Designing a minibinder for a Streptomyces DUF6299 protein

A leucine on a loop between two strands is the landmark of this site on the target, a DUF6299 domain-containing protein from Streptomyces.

Target sequence: MRISARRMSLAAFSALAATTLFTAPAGATVFEHGISVRDAYVAHDGAVTLSGTYHCEQASPMGAMQIKASVAQEGGGRLSIGAEQVVCDGQERRWVANAPGAYANVHPGRATVTAELQEVRFSGLMPRSVTTVAQDARGVEVREH

Starting binder, 68 residues: EYFVYIRRPGQPEQVMRFRNQRELENEPMPAGVHVYHVPYDPDYDAHYLFARDDNGIPVEIILEHRHP

In silico complex, binder last:
């Protein structure tokens, strides 16, 4: 369906807003890397799911790209969770980070979620450095799932 | 000392032993392995390297520091 919906003259179809995203390189958006926080959920057993979107280019041949997300609530601790799979091919993709309930002290309600897109560099098998190349932090409502 | 376990679907786990961190730093990453997540487990003093090979097949590498 959809070749015409992709890159062709959709700019002509998609009025001003969509067109600007196609032609302006998401315009004011990052050329290399970007990440956004979207949602947070907590299950009955306390398991936590954080999610959002990201994009990255494979700019470093000897590095690995990962996403570290964290959630913090008033009166609670801070929980950090890695995303399961990161693909850097320049396309916008969804990230998801899950933590089992035994490790989380997260409740429905307001929270601050931070997501960091990080480059890990190795020396042999040893991780040597971690550099944040994009990040987002936002207040979200943690919803029971 | 350090133990490194490499896990691939359908294959026996590979185990390597290293005397110190320098030997580990000199051991190359297996060819075609692309790491995407490096969590740390303080209970075992271990780093997990979650990866995929060039064909997208999962590879899990565990770097465990065993204390005397």

The starting binder, our first lead, surrounds that leucine, target Leu125, and lays its third strand near target Gln66 and Glu84. Every structure here is predicted, and every effect comes from comparing computed interfaces rather than from measurement.

Design 1. Problem: Does swapping His37 to Leu and Leu49 to Phe weaken or strengthen the binder's predicted grip? Solution: It weakens it. In the lead, His37 rests on target Gly82 and Leu49 on target Phe122. The variant cannot be placed reliably, so neither swap can be singled out.

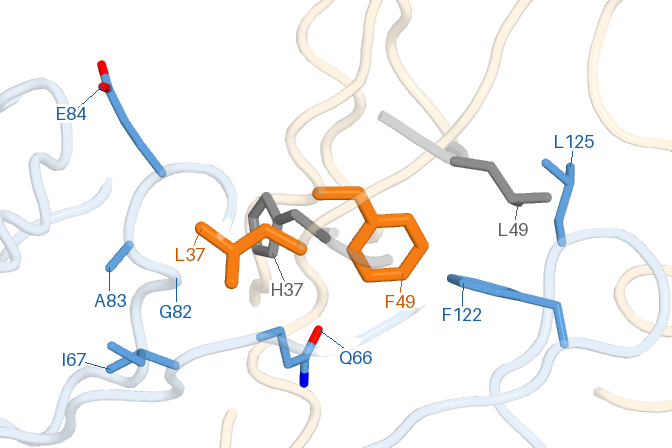
His37 to Leu and Leu49 to Phe near target Gly82 and Phe122, with old side chains gray, new ones orange and target residues blue. Dashes in these pictures mark polar contacts in a single prediction; only those that persist from model to model count as bonds in the text.

Design 2. Problem: True or false: swapping Gln21 to Ile and His47 to Trp favors predicted binding. Solution: False; it is essentially unaffected. Helix position 21 still meets target Met126, and strand position 47 still meets target Pro127. Greasier side chains find no new partners.

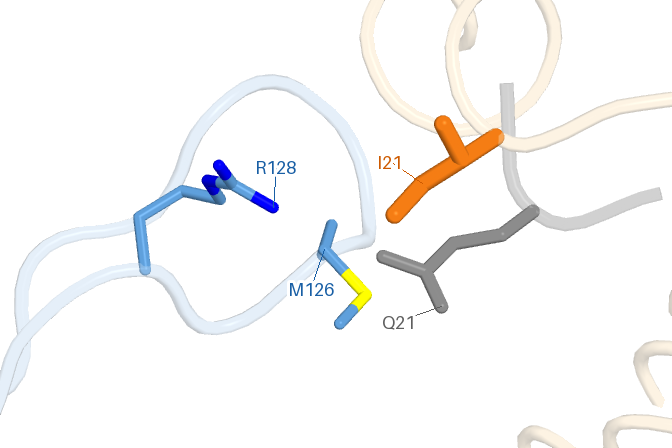
Gln21 to Ile, with target Met126 and Arg128.

Design 3. Problem: Does swapping Leu24 to Tyr, Tyr36 to Asn and Arg52 to Thr make the binder stickier in the model? Solution: No, about equally sticky. Tyr24 still contacts target Leu125 and Met126, Asn36 trades target Glu84 for a backbone hydrogen bond with Met65, and Thr52 loses a faint contact with target Gln85. The pose shifts, and gains and losses apparently cancel.

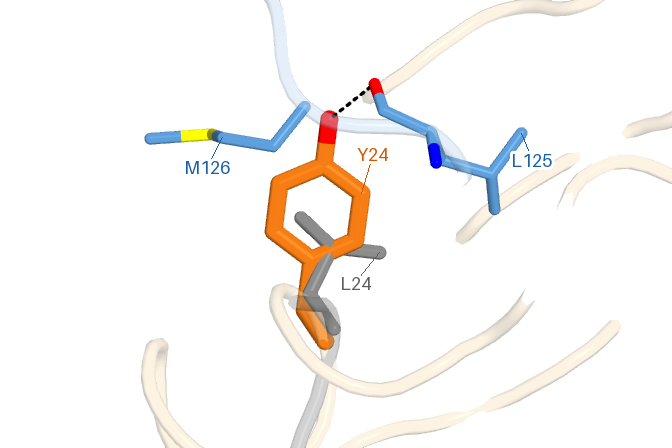
Leu24 to Tyr by target Leu125 and Met126, with the old binder overlaid on the new pose.

Design 4. Problem: Is swapping Val35 to Asp, Tyr36 to Phe and Val38 to Gly predicted to benefit engagement? Solution: No, it is detrimental, and the placement becomes uncertain. The lead's Val35 covers target Ala64 and Phe122, Tyr36 meets target Glu84, and Val38 covers target Val120 and Pro127. Burying a charge and deleting a side chain could each spoil this strand's fit.

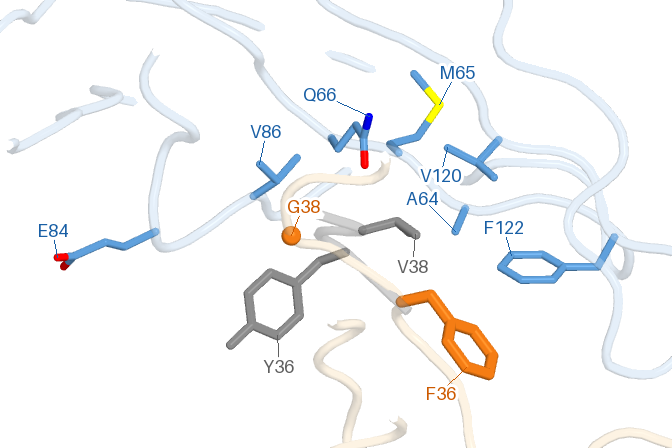
Tyr36 to Phe and Val38 to Gly, with target Gln66, Glu84 and Val120.

Design 5. Problem: Does swapping His37 to Thr and Val38 to Tyr give a better or worse predicted binder? Solution: A worse one, without a dependable pose. The lead's His37 lies against target Gly82, while Val38 hydrogen-bonds through its backbone to target Gln66. Tyrosine may fit valine's space poorly, though its effect is not isolated.

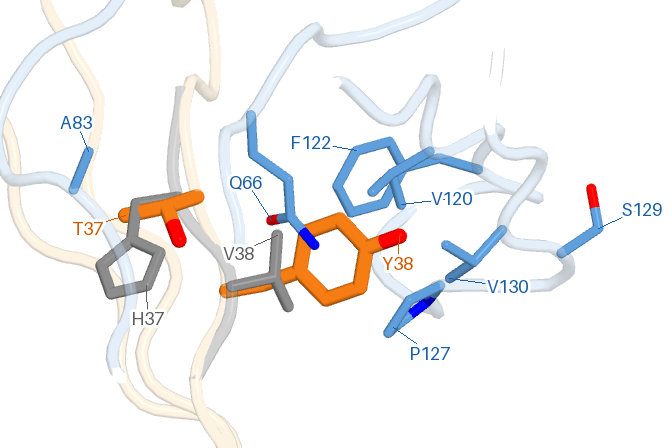
Val38 to Tyr and His37 to Thr, overlaid on the earlier pose near target Gln66, Val120 and Phe122.

Design 6. Problem: Does swapping Glu27 to Lys, Val35 to Leu and Leu63 to Lys strengthen or weaken the modelled complex? Solution: It weakens it, and no trustworthy pose emerges. Glu27 and Leu63 both flank target Leu125 in the lead, and Val35 meets target Phe122. Lysine's charge may suit Leu63's nonpolar spot badly.

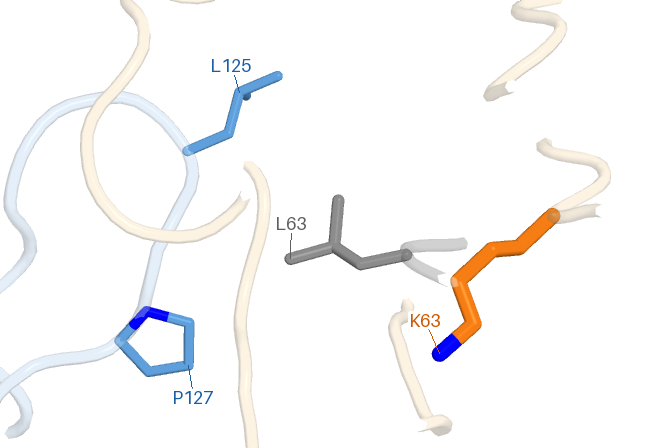
Leu63 to Lys, overlaid on the earlier pose beside target Leu125 and Pro127.

Design 7. Problem: What does swapping Leu24 to Phe and Arg52 to Phe do to the predicted grip? Solution: It weakens it, leaving the pose unresolved. The lead's Leu24 contacts target Leu125 and Met126, and Arg52 grazes target Gln85. Design 3 tolerated Tyr24, so ring size alone does not explain this.

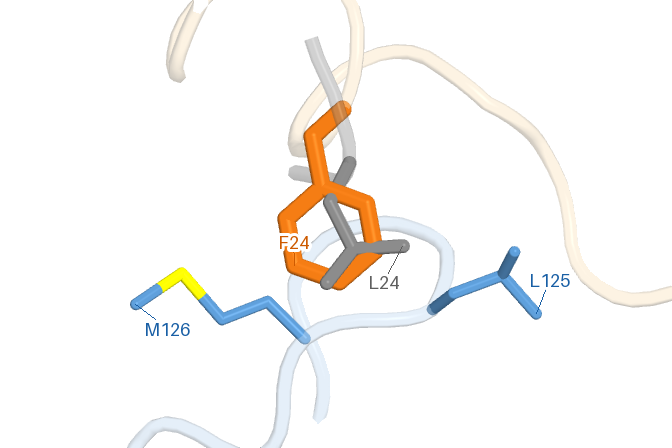
Leu24 to Phe, with target Leu125 and Met126.

Design 8. Problem: True or false: swapping Met16 to Leu, Leu24 to Lys and Val38 to Met favors predicted binding. Solution: False; it disfavors binding, and the pose is doubtful. Met16 only brushes target Leu125, whereas Leu24 and Val38 cover nonpolar target surface. Charge at 24 or lost branching at 38 could be responsible.

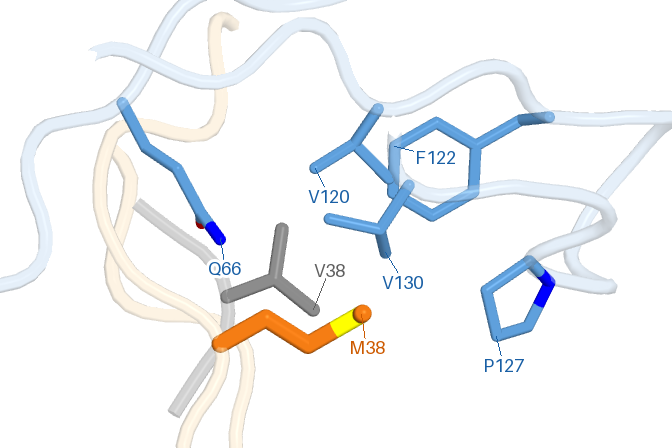
Val38 to Met, with target Val120, Phe122 and Pro127.

Design 9. Problem: Is the binder expected to be stickier after swapping Pro28 to Val and Val38 to Trp? Solution: No, less sticky, with no settled placement. Loop residue Pro28 hardly reaches target Leu125. Tryptophan may crowd target Val120 and Pro127, although losing proline could also loosen the binder's loop.

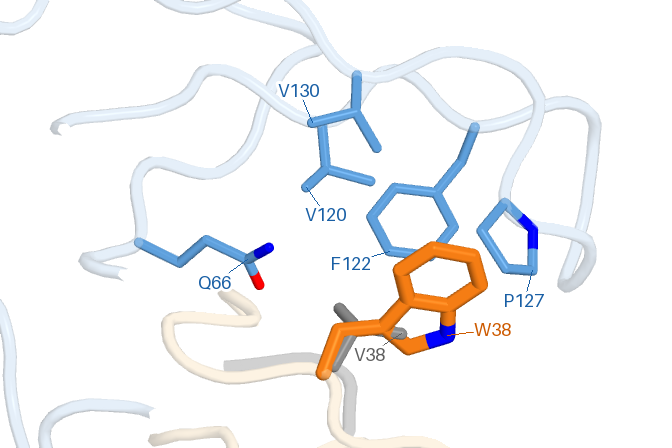
Val38 to Trp, overlaid on the earlier pose near target Val120 and Pro127.

Design 10. Problem: Does swapping Glu27 to Ile and Leu63 to Phe benefit modelled engagement? Solution: No, it is detrimental, and the pose is unreliable. Both original residues contact target Leu125, with Glu27 adding a backbone hydrogen bond. Extra hydrophobicity apparently does not suffice around this leucine; shape may matter too.

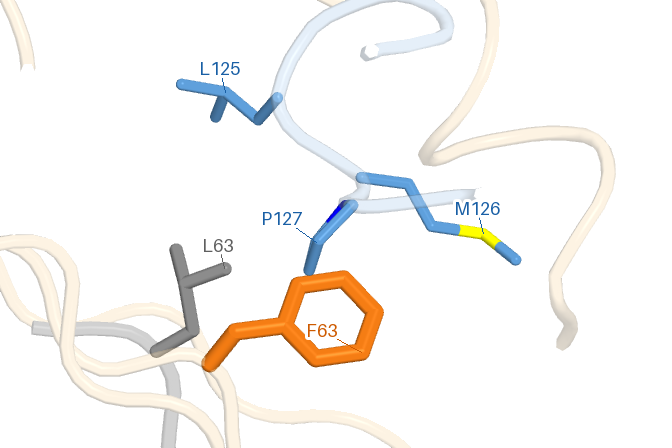
Leu63 to Phe, with target Leu125 and Pro127.

Design 11. Problem: Is the predicted binder better or worse after swapping Met16 to Arg and Glu25 to Lys? Solution: Neither; it stays comparable. Arg16 gives up a marginal contact with target Leu125. Lys25 retains contacts with target Ser123 and Met126 and the backbone hydrogen bond to Gly124, none of which needs a negative charge.

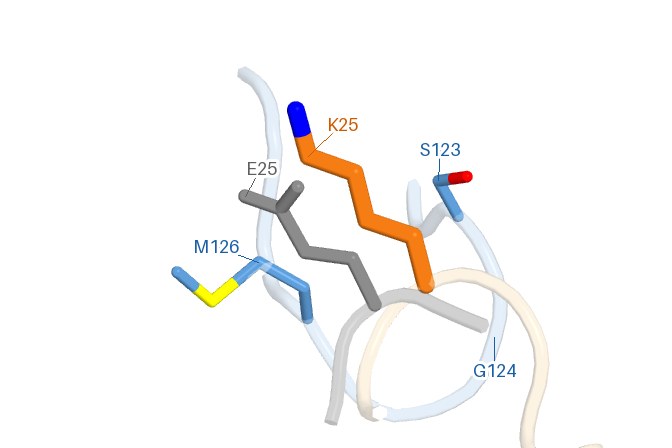
Glu25 to Lys, with target Ser123, Gly124 and Met126.

Design 12. Problem: Does swapping Met29 to Leu, His37 to Ser and Arg52 to Lys strengthen or weaken the computed complex? Solution: It does neither. Leu29 keeps target Phe122 but loses Leu125, Ser37 only skims target Gly82 and its surroundings, and Lys52 settles against target Gln85. These small changes may offset one another.

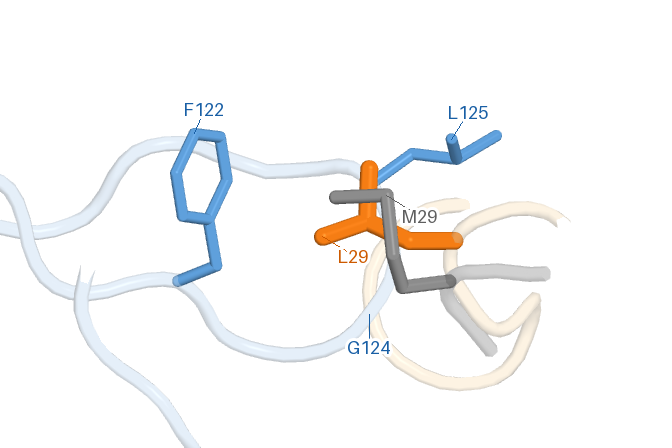
Met29 to Leu, with target Phe122 and Leu125.

Design 13. Problem: Does swapping Tyr36 to Trp, Val38 to Leu and Leu63 to Tyr loosen or tighten the predicted grip? Solution: It loosens it, with no credible pose. Larger side chains replace those meeting target Glu84, Val120 and Leu125, respectively. Every Val38 replacement has accompanied a loss, suggesting a need for valine's compact, branched shape, though none comes alone.

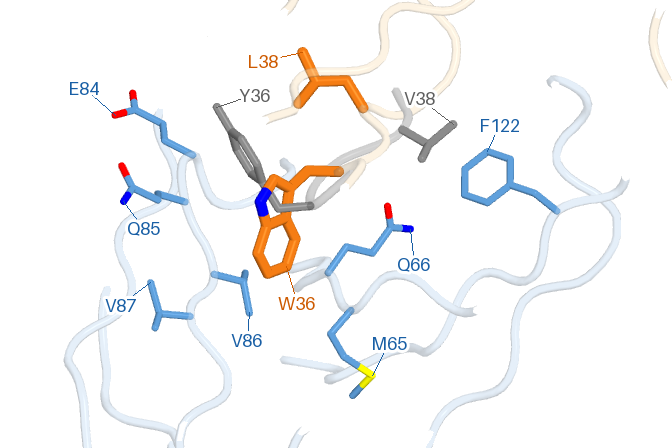
Tyr36 to Trp and Val38 to Leu, overlaid on the earlier pose near target Gln66, Glu84 and Phe122.

Design 14. Problem: True or false: swapping Phe18 to Leu and Leu49 to Phe favors predicted binding. Solution: True, by a large margin, and this becomes the current lead. Phe49 keeps target Phe122 and also reaches Pro127, plausibly filling that nonpolar patch better. Binder Tyr36 and His37 move toward target Met65 and Gln85/Val86, respectively, while Val38 loses its bond to target Gln66. Position 18 has no lasting target contact before or after, yet may matter indirectly, since Phe49 also appears in the weaker design 1.

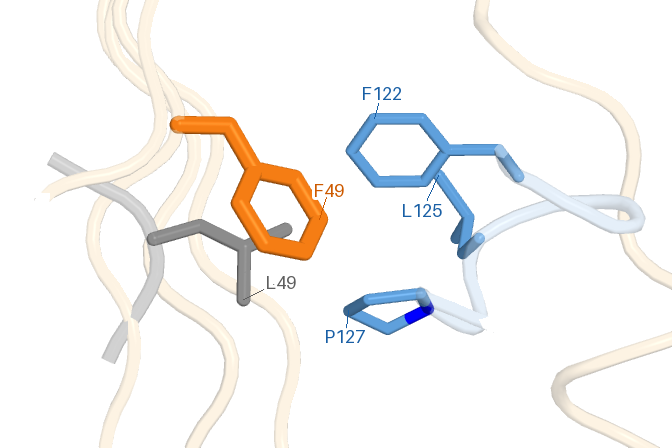
Leu49 to Phe, with target Phe122, Leu125 and Pro127.

Design 15. Problem: Does swapping His37 to Leu, Pro39 to Glu and Leu63 to Ile make the current lead stickier in the model? Solution: Yes, stickier, and all three carry forward. The pose shifts: Leu37 abandons histidine's hydrogen bonds to the backbone of target Met65 and Glu84, lying instead against Gln66, Lys68 and Gly82. Where proline made only glancing contacts, Glu39 forms a salt bridge with target Lys68. Ile63 meets target Leu125 more fully, and binder Tyr36 now hydrogen-bonds to target Glu84's backbone. The credit cannot be divided. Leu37 and Phe49, unfavorable together in design 1, apparently depend on their context.

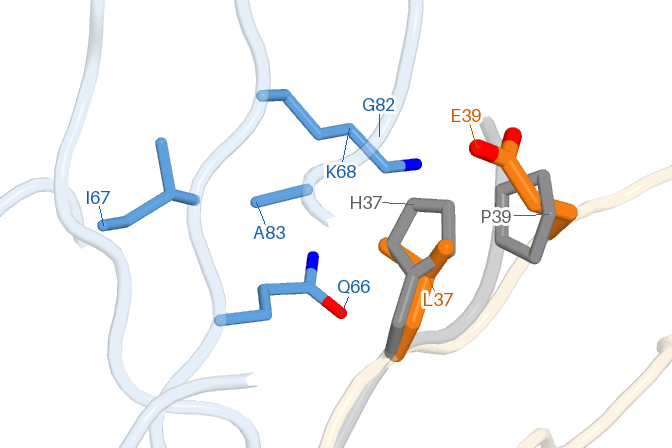
His37 to Leu and Pro39 to Glu near target Gln66, Lys68 and Gly82, with the old binder overlaid on the new pose.

Design 16. Problem: Is swapping Leu37 to Met and Arg52 to Leu expected to benefit engagement? Solution: No, it is strongly detrimental. Met37 keeps target Gly82 but loses Gln66 and Lys68. Leu52 still touches target Gln85 but cannot supply the hydrogen bond arginine makes in the current lead. Binder Tyr36's bond to target Glu84 also disappears, so several losses probably add up.

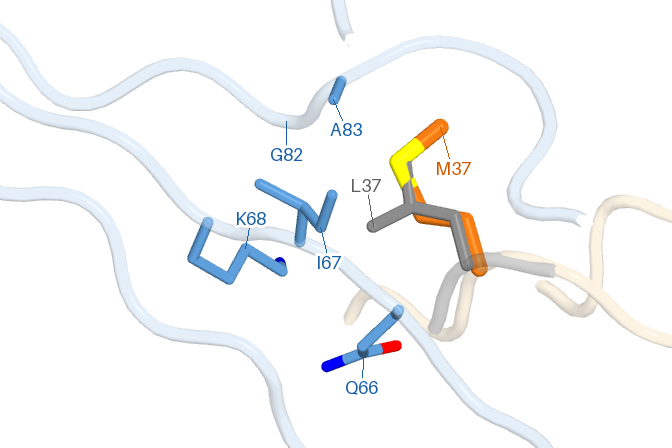
Leu37 to Met, with target Gln66, Lys68 and Gly82.

Design 17. Problem: Does swapping Pro30 to Met and Tyr36 to His yield a better or worse modelled binder? Solution: A far worse one, with an uncertain pose. Pro30 merely grazes target Leu125 but may stiffen its own loop. Histidine may not reproduce Tyr36's contacts with target Glu84 and Gln85, although an earlier pose tolerated Asn36.

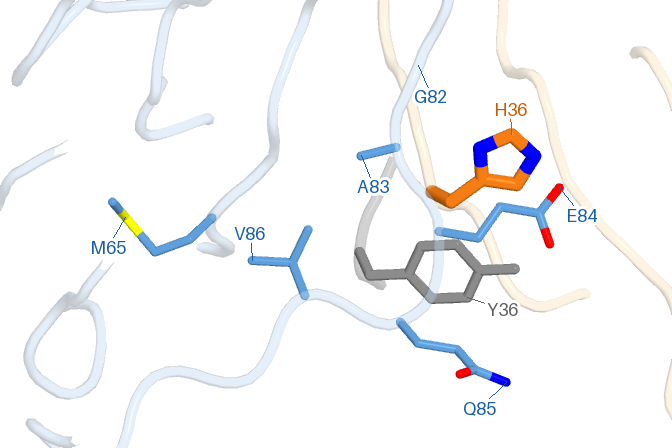
Tyr36 to His, with target Glu84 and Gln85.

Design 18. Problem: Does swapping Tyr36 to Ile, Leu37 to Ser and Phe49 to Gln strengthen or weaken the predicted complex? Solution: It weakens it greatly, and no convincing placement remains. The swaps remove the tyrosine at target Glu84, shrink the side chain over target Gln66 and Lys68, and put a polar amide where phenylalanine covers target Phe122, Leu125 and Pro127. Any could contribute.

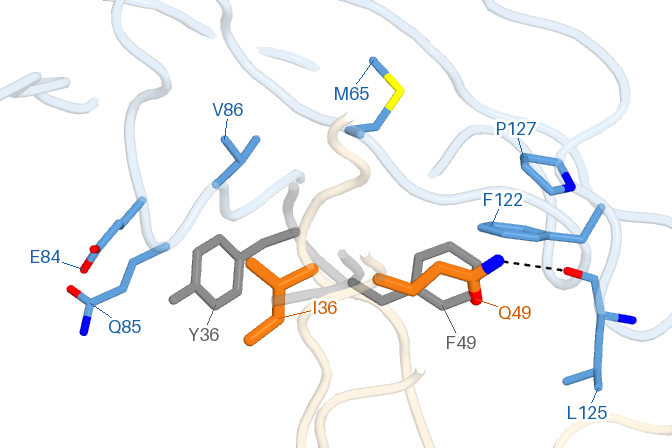
Tyr36 to Ile and Phe49 to Gln, with target Glu84, Gln85, Phe122 and Pro127.

Design 15 is the best overall, with a confidently modelled interface and far better predicted binding than the start. It carries Leu18, Leu37, Glu39, Phe49 and Ile63.

Final sequence: EYFVYIRRPGQPEQVMRLRNQRELENEPMPAGVHVYLVEYDPDYDAHYFFARDDNGIPVEIIIEHRHP

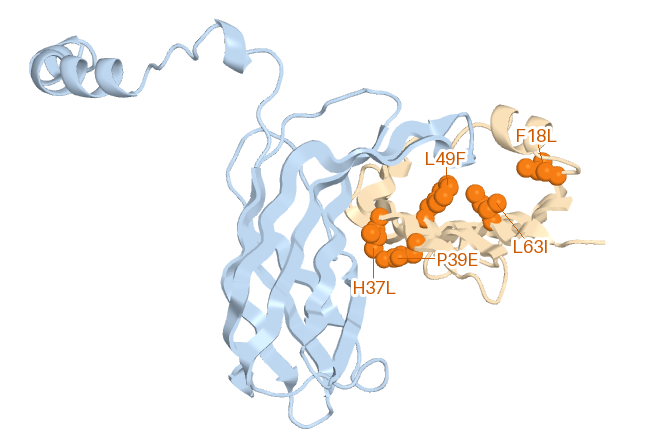
The final complex, target pale blue and binder pale orange, with side chains that differ from the start as orange spheres.

For this target, the predictions favor a fitted nonpolar cover over Phe122, Leu125 and Pro127: an aromatic ring at binder position 49, in company with Leu18, and aliphatic side chains at Val4, Leu24, Met29, Val35, Val38 and Ile63. Backbone hydrogen bonds from binder positions 24, 25 and 27 hold the target's Gly124 and Leu125. Along the polar edge, the favored partners are Tyr36 for target Glu84, Leu37 for target Gln66 and Lys68, an acidic residue at 39 for Lys68, and Arg52 for target Gln85.

Binder positions 16, 21 and 47 appear tolerant, at least in the starting design. The predictions caution against replacing Val38, putting rings at 63, burying charge in the nonpolar patch, or removing the hydrogen-bonding groups of Tyr36 and Arg52 from the final pose. All these cautions are inferred from swaps made in combination.